The target is an HPr family phosphocarrier from Paenibacillus.

Target sequence: MFAQTVTIQNAQGFHVRPAQLFAETAGQFGAEVHLKTGDGRTADCKSMLELMTLGIEKGAVVTIEASGDGEKEAVEALTQLVESKFGEA

Starting minibinder: SDEEVIRRAEELIREFSAEDRDVRLLKRHLRDFKEAEAEGEEFDRMMFRAAVEHFIRRLEAARAAR

Here is the predicted structure of the unmutated complex.
């Protein structure tokens, strides 16, 4: 298992575009990948709907966890998406 | 129908506290749903509608439980 904690910086959180990028990127890896909030809610990062309905807002501190094939690479790629604000301003 | 989903969402928004997390998220996704519908963004509209329906179900369950 590999995990990193990140802070959500984009104003609209996981709307359709960020959720789509997250799910597409996570889907490139065999590992199971989950997004976990500080209050114990979780979403499968390969599911756009779970990501969109998790209720993540700007400033939320979340943990990206992956287990299995490519777990480190999956977490690193997803962390970069968050840190780059999903290519948004 | 889209109109029915909107009507149900607005009813539930009035029945719960404006500070309820699910209400806030429902309002946000409802706004996005209406914008995607007006702009003709079919995929976005479908995804936002699914998110709106998710929170409708959560709030309906919460209402039934009290």
């Amino acid at each position: 298992m590999f995990a990193q904690t990140v802070t959500i910086q984009n104003a609209q959180g996981f709307h359709v575009r960020p959720a789509q990028l997250f799910a597409e990127t996570a889907g490139q890896f065999g590992a199971e990948v989950h997004l976990k909030t500080g209050d114990g809610r979780t979403a499968d990062c390969k599911s756009m709907l779970e990501l969109m309905t998790l209720g993540i807002e700007k400033g939320a501190v979340v943990t990206i966890e992956a287990s299995g094939d490519g777990e480190k690479e999956a977490v690193e790629a997803l962390t970069q998406l968050v840190e780059s604000k999903f290519g948004e301003a | 129908s889209d109109e029915e989903v909107i009507r149900r969402a607005e009813e539930l928004i009035r029945e719960f506290s404006a500070e309820d997390r699910d209400v806030r998220l429902l309002k946000r996704h409802l706004r996005d749903f209406k914008e995607a519908e007006a702009e003709g963004e079919e995929f976005d509209r479908m995804m936002f509608r699914a998110a709106v329906e998710h929170f409708i179900r959560r709030l309906e369950a919460a209402r039934a439980a009290r």

All structures and outcomes here are computed rather than measured, with each effect resting on how a structure prediction model rates the interface.

## Mutant 1: A50Y/A51N

Both alanines sit on binder helix 3, where A50 grazes target L49, and A51 grazes L49, M52 and T53. Predicted binding is much weaker, so the starting design remains the incumbent. The mutant has no reliable pose, but a bulky ring and a polar amide may fit poorly against this largely hydrophobic patch.

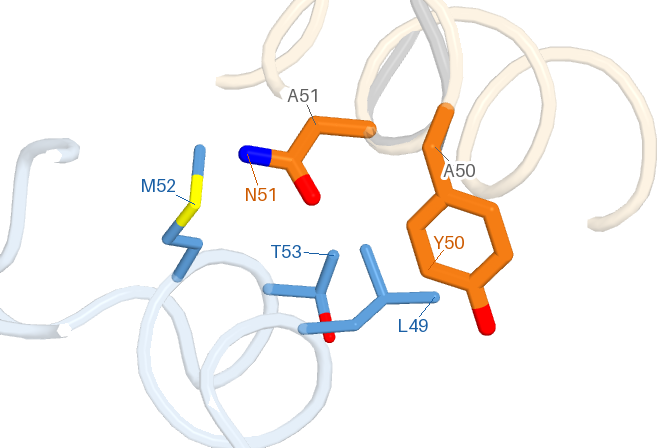
A50Y/A51N laid onto the incumbent's pose, with old side chains gray, new ones orange, and target L49, M52 and T53 blue. Throughout, dashed lines are the polar contacts of just the one model drawn; a bond that most other predictions lack is treated as absent in the text.

## Mutant 2: R21W/M47I/H54Y

Binder R21, on helix 2, forms a salt bridge with target D39 and lies against target R41. On helix 3, M47 contacts target M48 and M52, and H54 meets target T53. The substitutions are predicted to weaken binding. Placement becomes uncertain, and losing the charge that pairs with D39 is one possible cause.

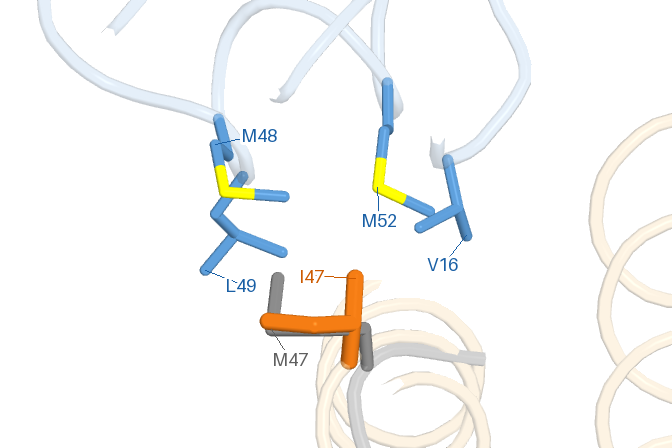
M47I beside target V16, M48, L49 and M52.

## Mutant 3: D44W/M47I/F55Y

In the incumbent, D44 pairs with target R17 and touches target V16, M47 lies on the two target methionines, and F55 rests on target T53. Predicted binding falls sharply, and no dependable pose emerges. Tryptophan cannot replace the salt bridge, though either companion substitution could also contribute.

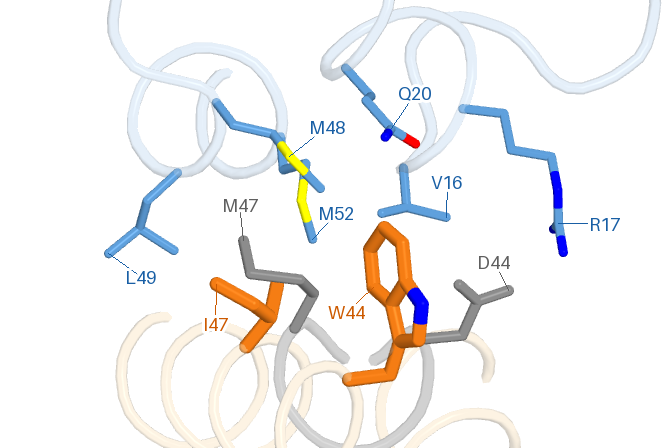
D44W/M47I near target V16, R17, M48 and M52.

## Mutant 4: L25F/R28K

These helix 2 positions face target loops, with L25 against G55 and R28 just reaching Q12, I56 and E57. Predicted binding is essentially unchanged, and the incumbent stays. F25 spreads across target G55, I56 and E57, K28 hydrogen-bonds to the target Q12 backbone, and binder A50 settles on target L49. The added contacts bring no evident benefit.

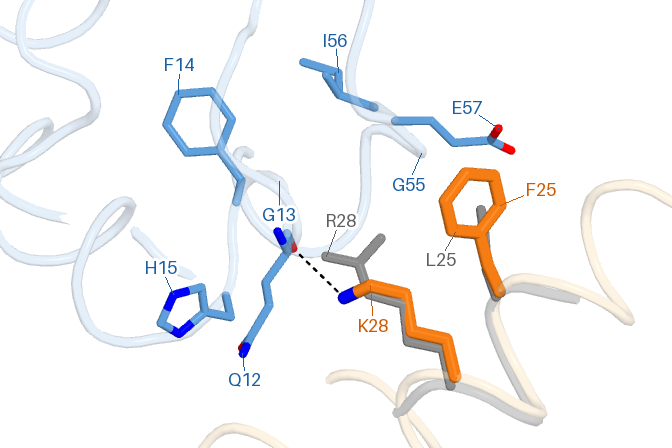
L25F/R28K with target Q12, G55, I56 and E57.

## Mutant 5: R28A/F43V/D44Y

Binder R28 is only loosely engaged, whereas F43 covers target V16 and M48, and D44 bridges to target R17. This combination is predicted to weaken binding. Without a trustworthy pose, I can only infer a cost from the smaller hydrophobic side chain or the missing carboxylate.

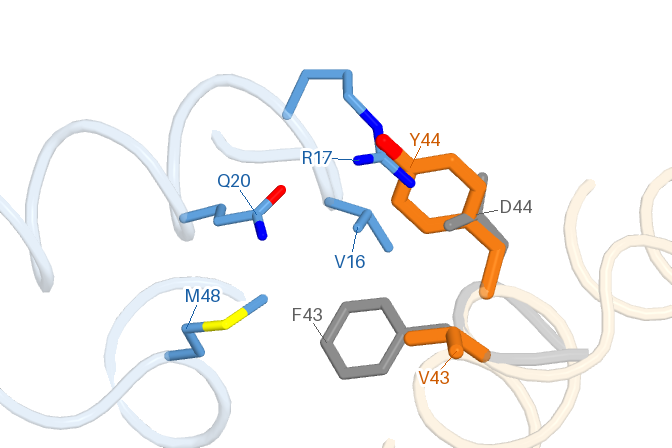
F43V/D44Y laid onto the incumbent's pose, near target V16, R17, Q20 and M48.

## Mutant 6: R21K/A51N

Lysine replaces the arginine paired with target D39, and asparagine replaces the alanine skimming target L49, M52 and T53. Binding is predicted to be much weaker. The binder cannot be placed reliably. Both mutants carrying A51N fare badly, suggesting that its amide is costly to bury, although neither isolates it.

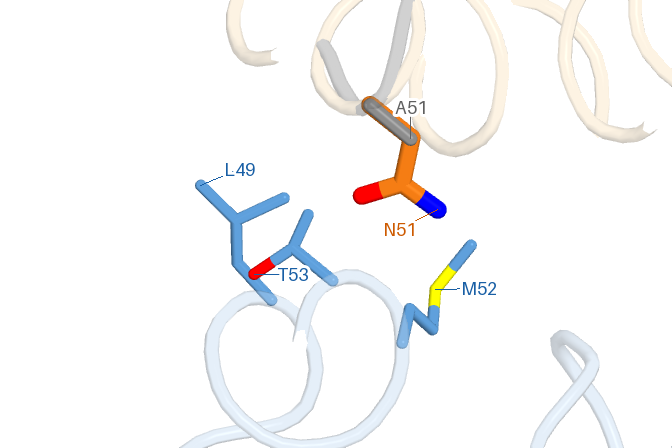
A51N laid onto the incumbent's pose, facing target L49, M52 and T53.

## Mutant 7: R21D/A51L

Here the binder's charge opposite target D39 is reversed, and the alanine near target M52 and T53 becomes leucine. Predicted binding is weaker, with no settled pose. Aspartate may repel D39, and leucine may be too long for the available space.

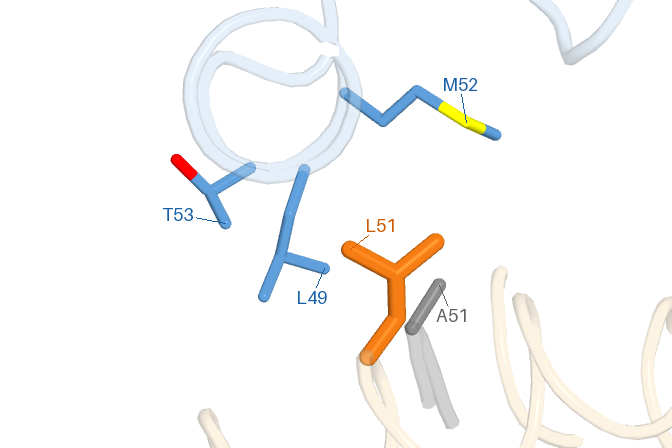
A51L beside target L49, M52 and T53.

## Mutant 8: R21W/H29L/H54S

Binder H29, on helix 2, leans on target M52 and hydrogen-bonds to its backbone, while R21 and H54 meet target D39 and T53, respectively. Replacing all three weakens predicted binding. The geometry is uncertain, but the new side chains at 21 and 29 can make neither the salt bridge nor the hydrogen bond, a plausible cost.

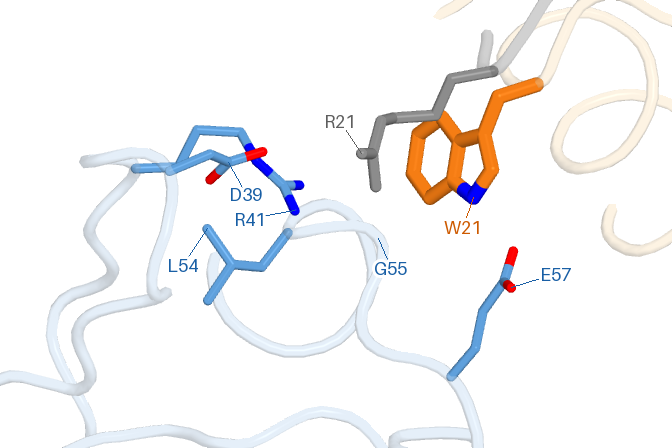
R21W laid onto the incumbent's pose, near target D39, R41, G55 and E57.

## Mutant 9: R21Q/R28L

Two binder arginines become neutral, one paired with target D39 and the other brushing target Q12, I56 and E57. The prediction is weaker binding. No firm pose results, though removing positive charge near two target carboxylates seems a likely reason.

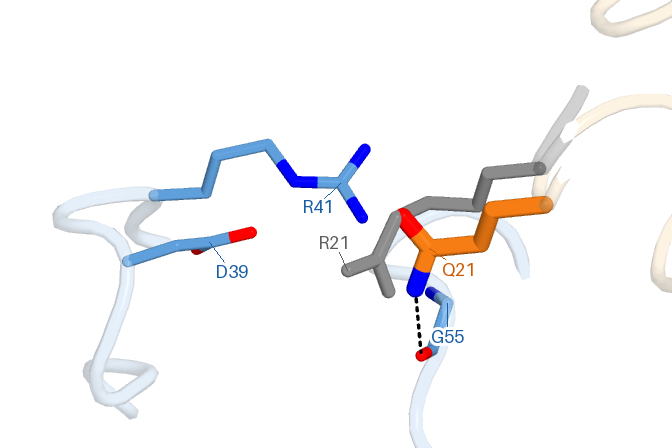
R21Q with target D39, R41 and G55.

## Mutant 10: M47I/F55Q

Binder M47 lies across target M48 and M52, and F55 contacts target T53. The pair is predicted to weaken binding, and the pose is unresolved. Branched isoleucine may adapt less well than flexible methionine, but the lost aromatic ring could matter as much.

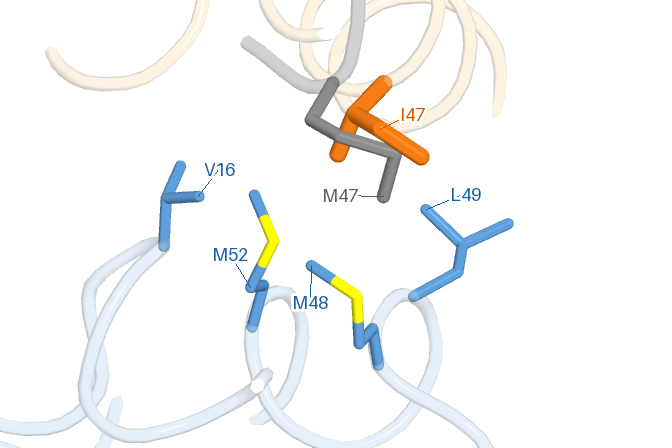
M47I among target V16, M48, L49 and M52.

## Mutant 11: S1G/F48L

Binder S1 makes no persistent target contact, while F48, on helix 3, sits against target V16 and M52. Predicted binding is stronger, and this mutant becomes the incumbent. L48 keeps both contacts, and binder M47 and A50 now reach target L49, although F43 leaves target V16. The smaller leucine probably lets the helix reseat, but its effect is not separated from S1G.

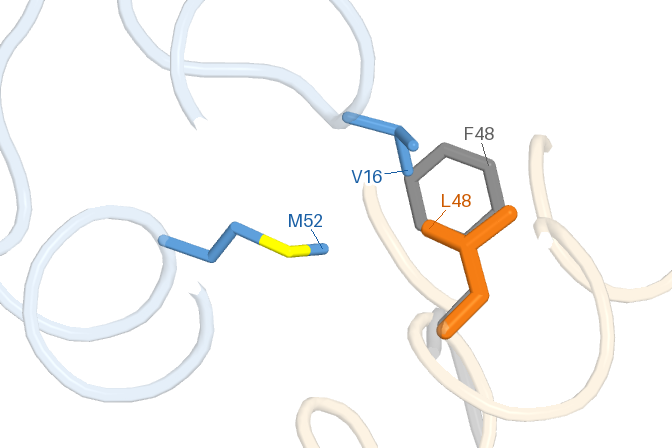
F48L against target V16 and M52.

## Mutant 12: L48M/F55W

The incumbent's L48 touches target V16 and M52, and its F55 touches target T53. These substitutions weaken predicted binding and are dropped. W55 adds target G55, but the new methionine keeps only target V16. Binder M47 also loses target L49 and M52, and R21 loses its salt bridge, perhaps because the larger ring shifts the binder.

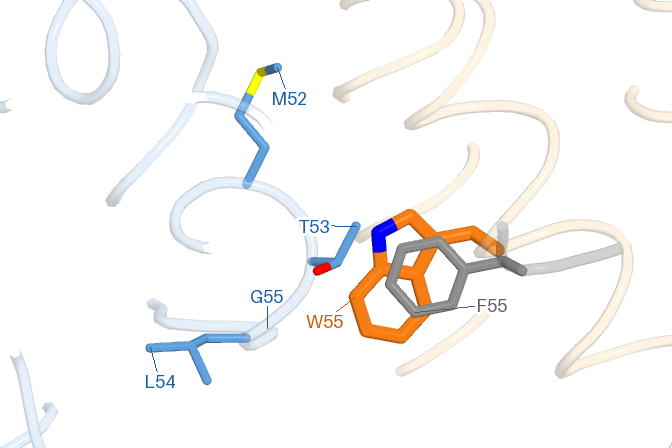
F55W with target M52, T53, L54 and G55.

## Mutant 13: R21K/L25R

Binder R21 pairs with target D39, and L25 rests on target G55. Predicted binding is far weaker, with no credible pose to inspect. Lysine may not reproduce arginine's geometry, and a charged side chain may sit poorly against the glycine backbone.

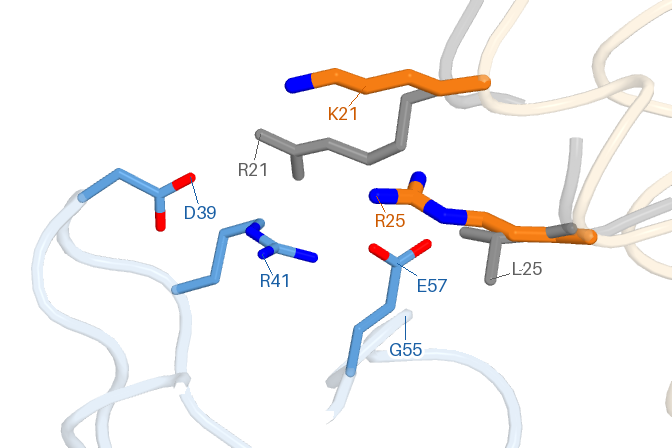
R21K/L25R near target D39, R41, G55 and E57.

## Mutant 14: M46R/A51V

On helix 3, M46 has no lasting target contact, and A51 still only skims target L49, M52 and T53. The pair is predicted to strengthen binding, and both join the incumbent. V51 now presses on target M52 and T53, while R46 stays unengaged. Binder H29 and L48 lose their packing against target M52, and M47 loses target L49. Valine plausibly fills a small hydrophobic gap, though M46R may contribute.

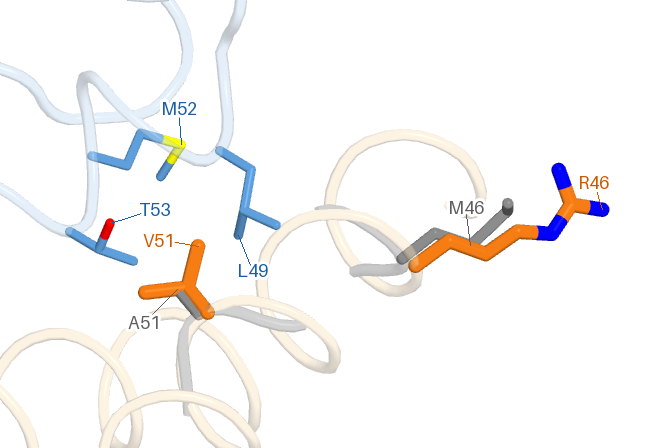
M46R/A51V with target L49, M52 and T53.

## Mutant 15: E19R/L25V/A61R

Binder L25 contacts target G55, whereas E19, in a loop, and A61, on helix 3, have no regular target partners. Predicted binding strengthens, so all three substitutions carry forward. V25 touches target G55 and E57, binder R28 forms a salt bridge with E57, and H29 regains its packing on target M52, while V51 loses target T53. The shorter valine may let helix 2 nestle against the target loop. Neither new arginine makes a steady contact, but longer-range electrostatic effects remain possible.

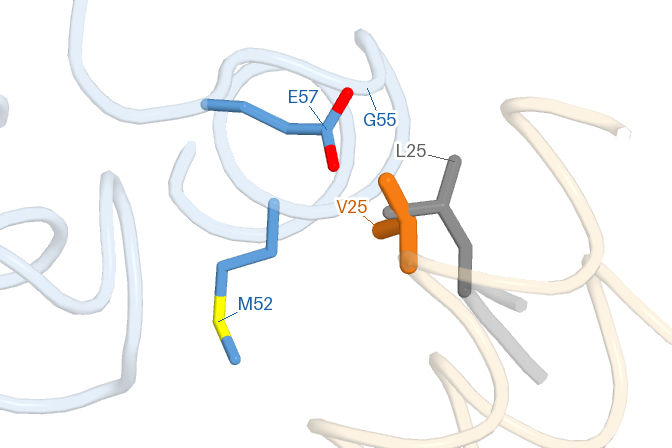
L25V beside target M52, G55 and E57.

## Mutant 16: V25L/H29F/F55Y

The incumbent's V25 lies on target G55 and E57, H29 hydrogen-bonds to the target M52 backbone, and F55 meets target T53. Binding is predicted to weaken. L25 keeps both contacts and Y55 hydrogen-bonds to the T53 backbone, but F29 only grazes target F14 and M52. Binder R21 and R28 lose their salt bridges. These losses and the missing histidine bond apparently outweigh the gains, which include an R21 hydrogen bond to the target G55 backbone and extra packing by binder M47 and V51.

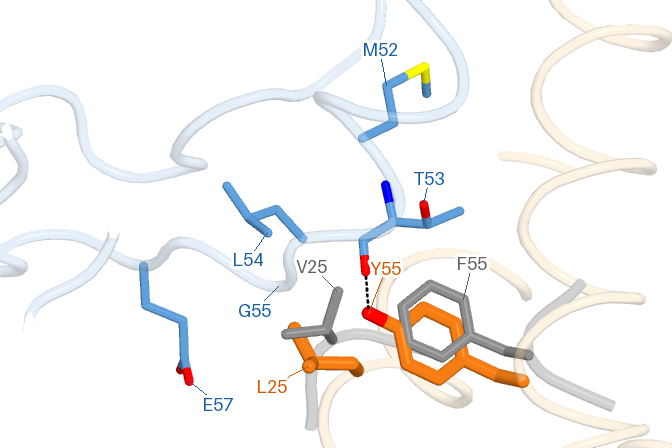
V25L/F55Y with target M52, T53, G55 and E57.

## What the target wants

The best design is mutant 15, which carries S1G/E19R/L25V/M46R/F48L/A51V/A61R and is predicted to bind much more strongly than the start.

Final sequence: GDEEVIRRAEELIREFSARDRDVRVLKRHLRDFKEAEAEGEEFDRRMLRAVVEHFIRRLERARAAR

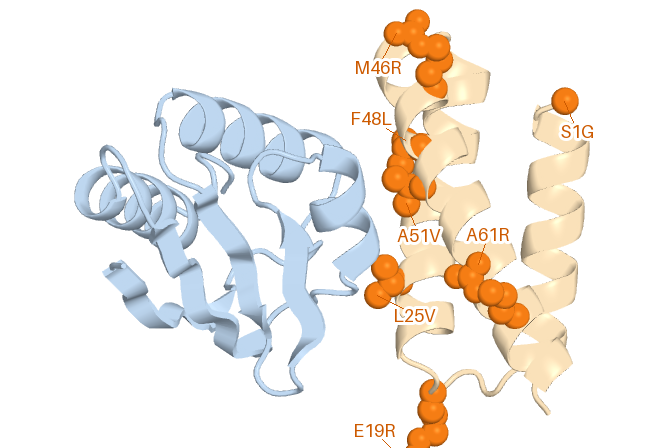
The final complex, with the target pale blue, the binder pale orange and side chains that differ from the start as orange spheres.

The predictions favor moderately sized hydrophobic side chains in the middle of binder helix 3: M47 on target M48 and M52, L48 on target V16, and V51 on target M52. At one end, binder F43 covers target M48 and acidic D44 pairs with target R17. At the other, the rings of binder H54 and F55 rest on target T53, whose backbone accepts a hydrogen bond from binder R58.

On helix 2, they favor arginines opposite the target's acids, with R21 at D39, and R24 and R28 at E57. A compact valine at 25 suits the target's G55 loop, and histidine at 29 supplies a hydrogen bond to the target M52 backbone.

The predictions disfavor designs that replace binder R21, H29, D44, M47, H54 or F55, put arginine at 25, or put asparagine or leucine at 51. Every mutant combines substitutions, so these preferences for individual positions remain inferences.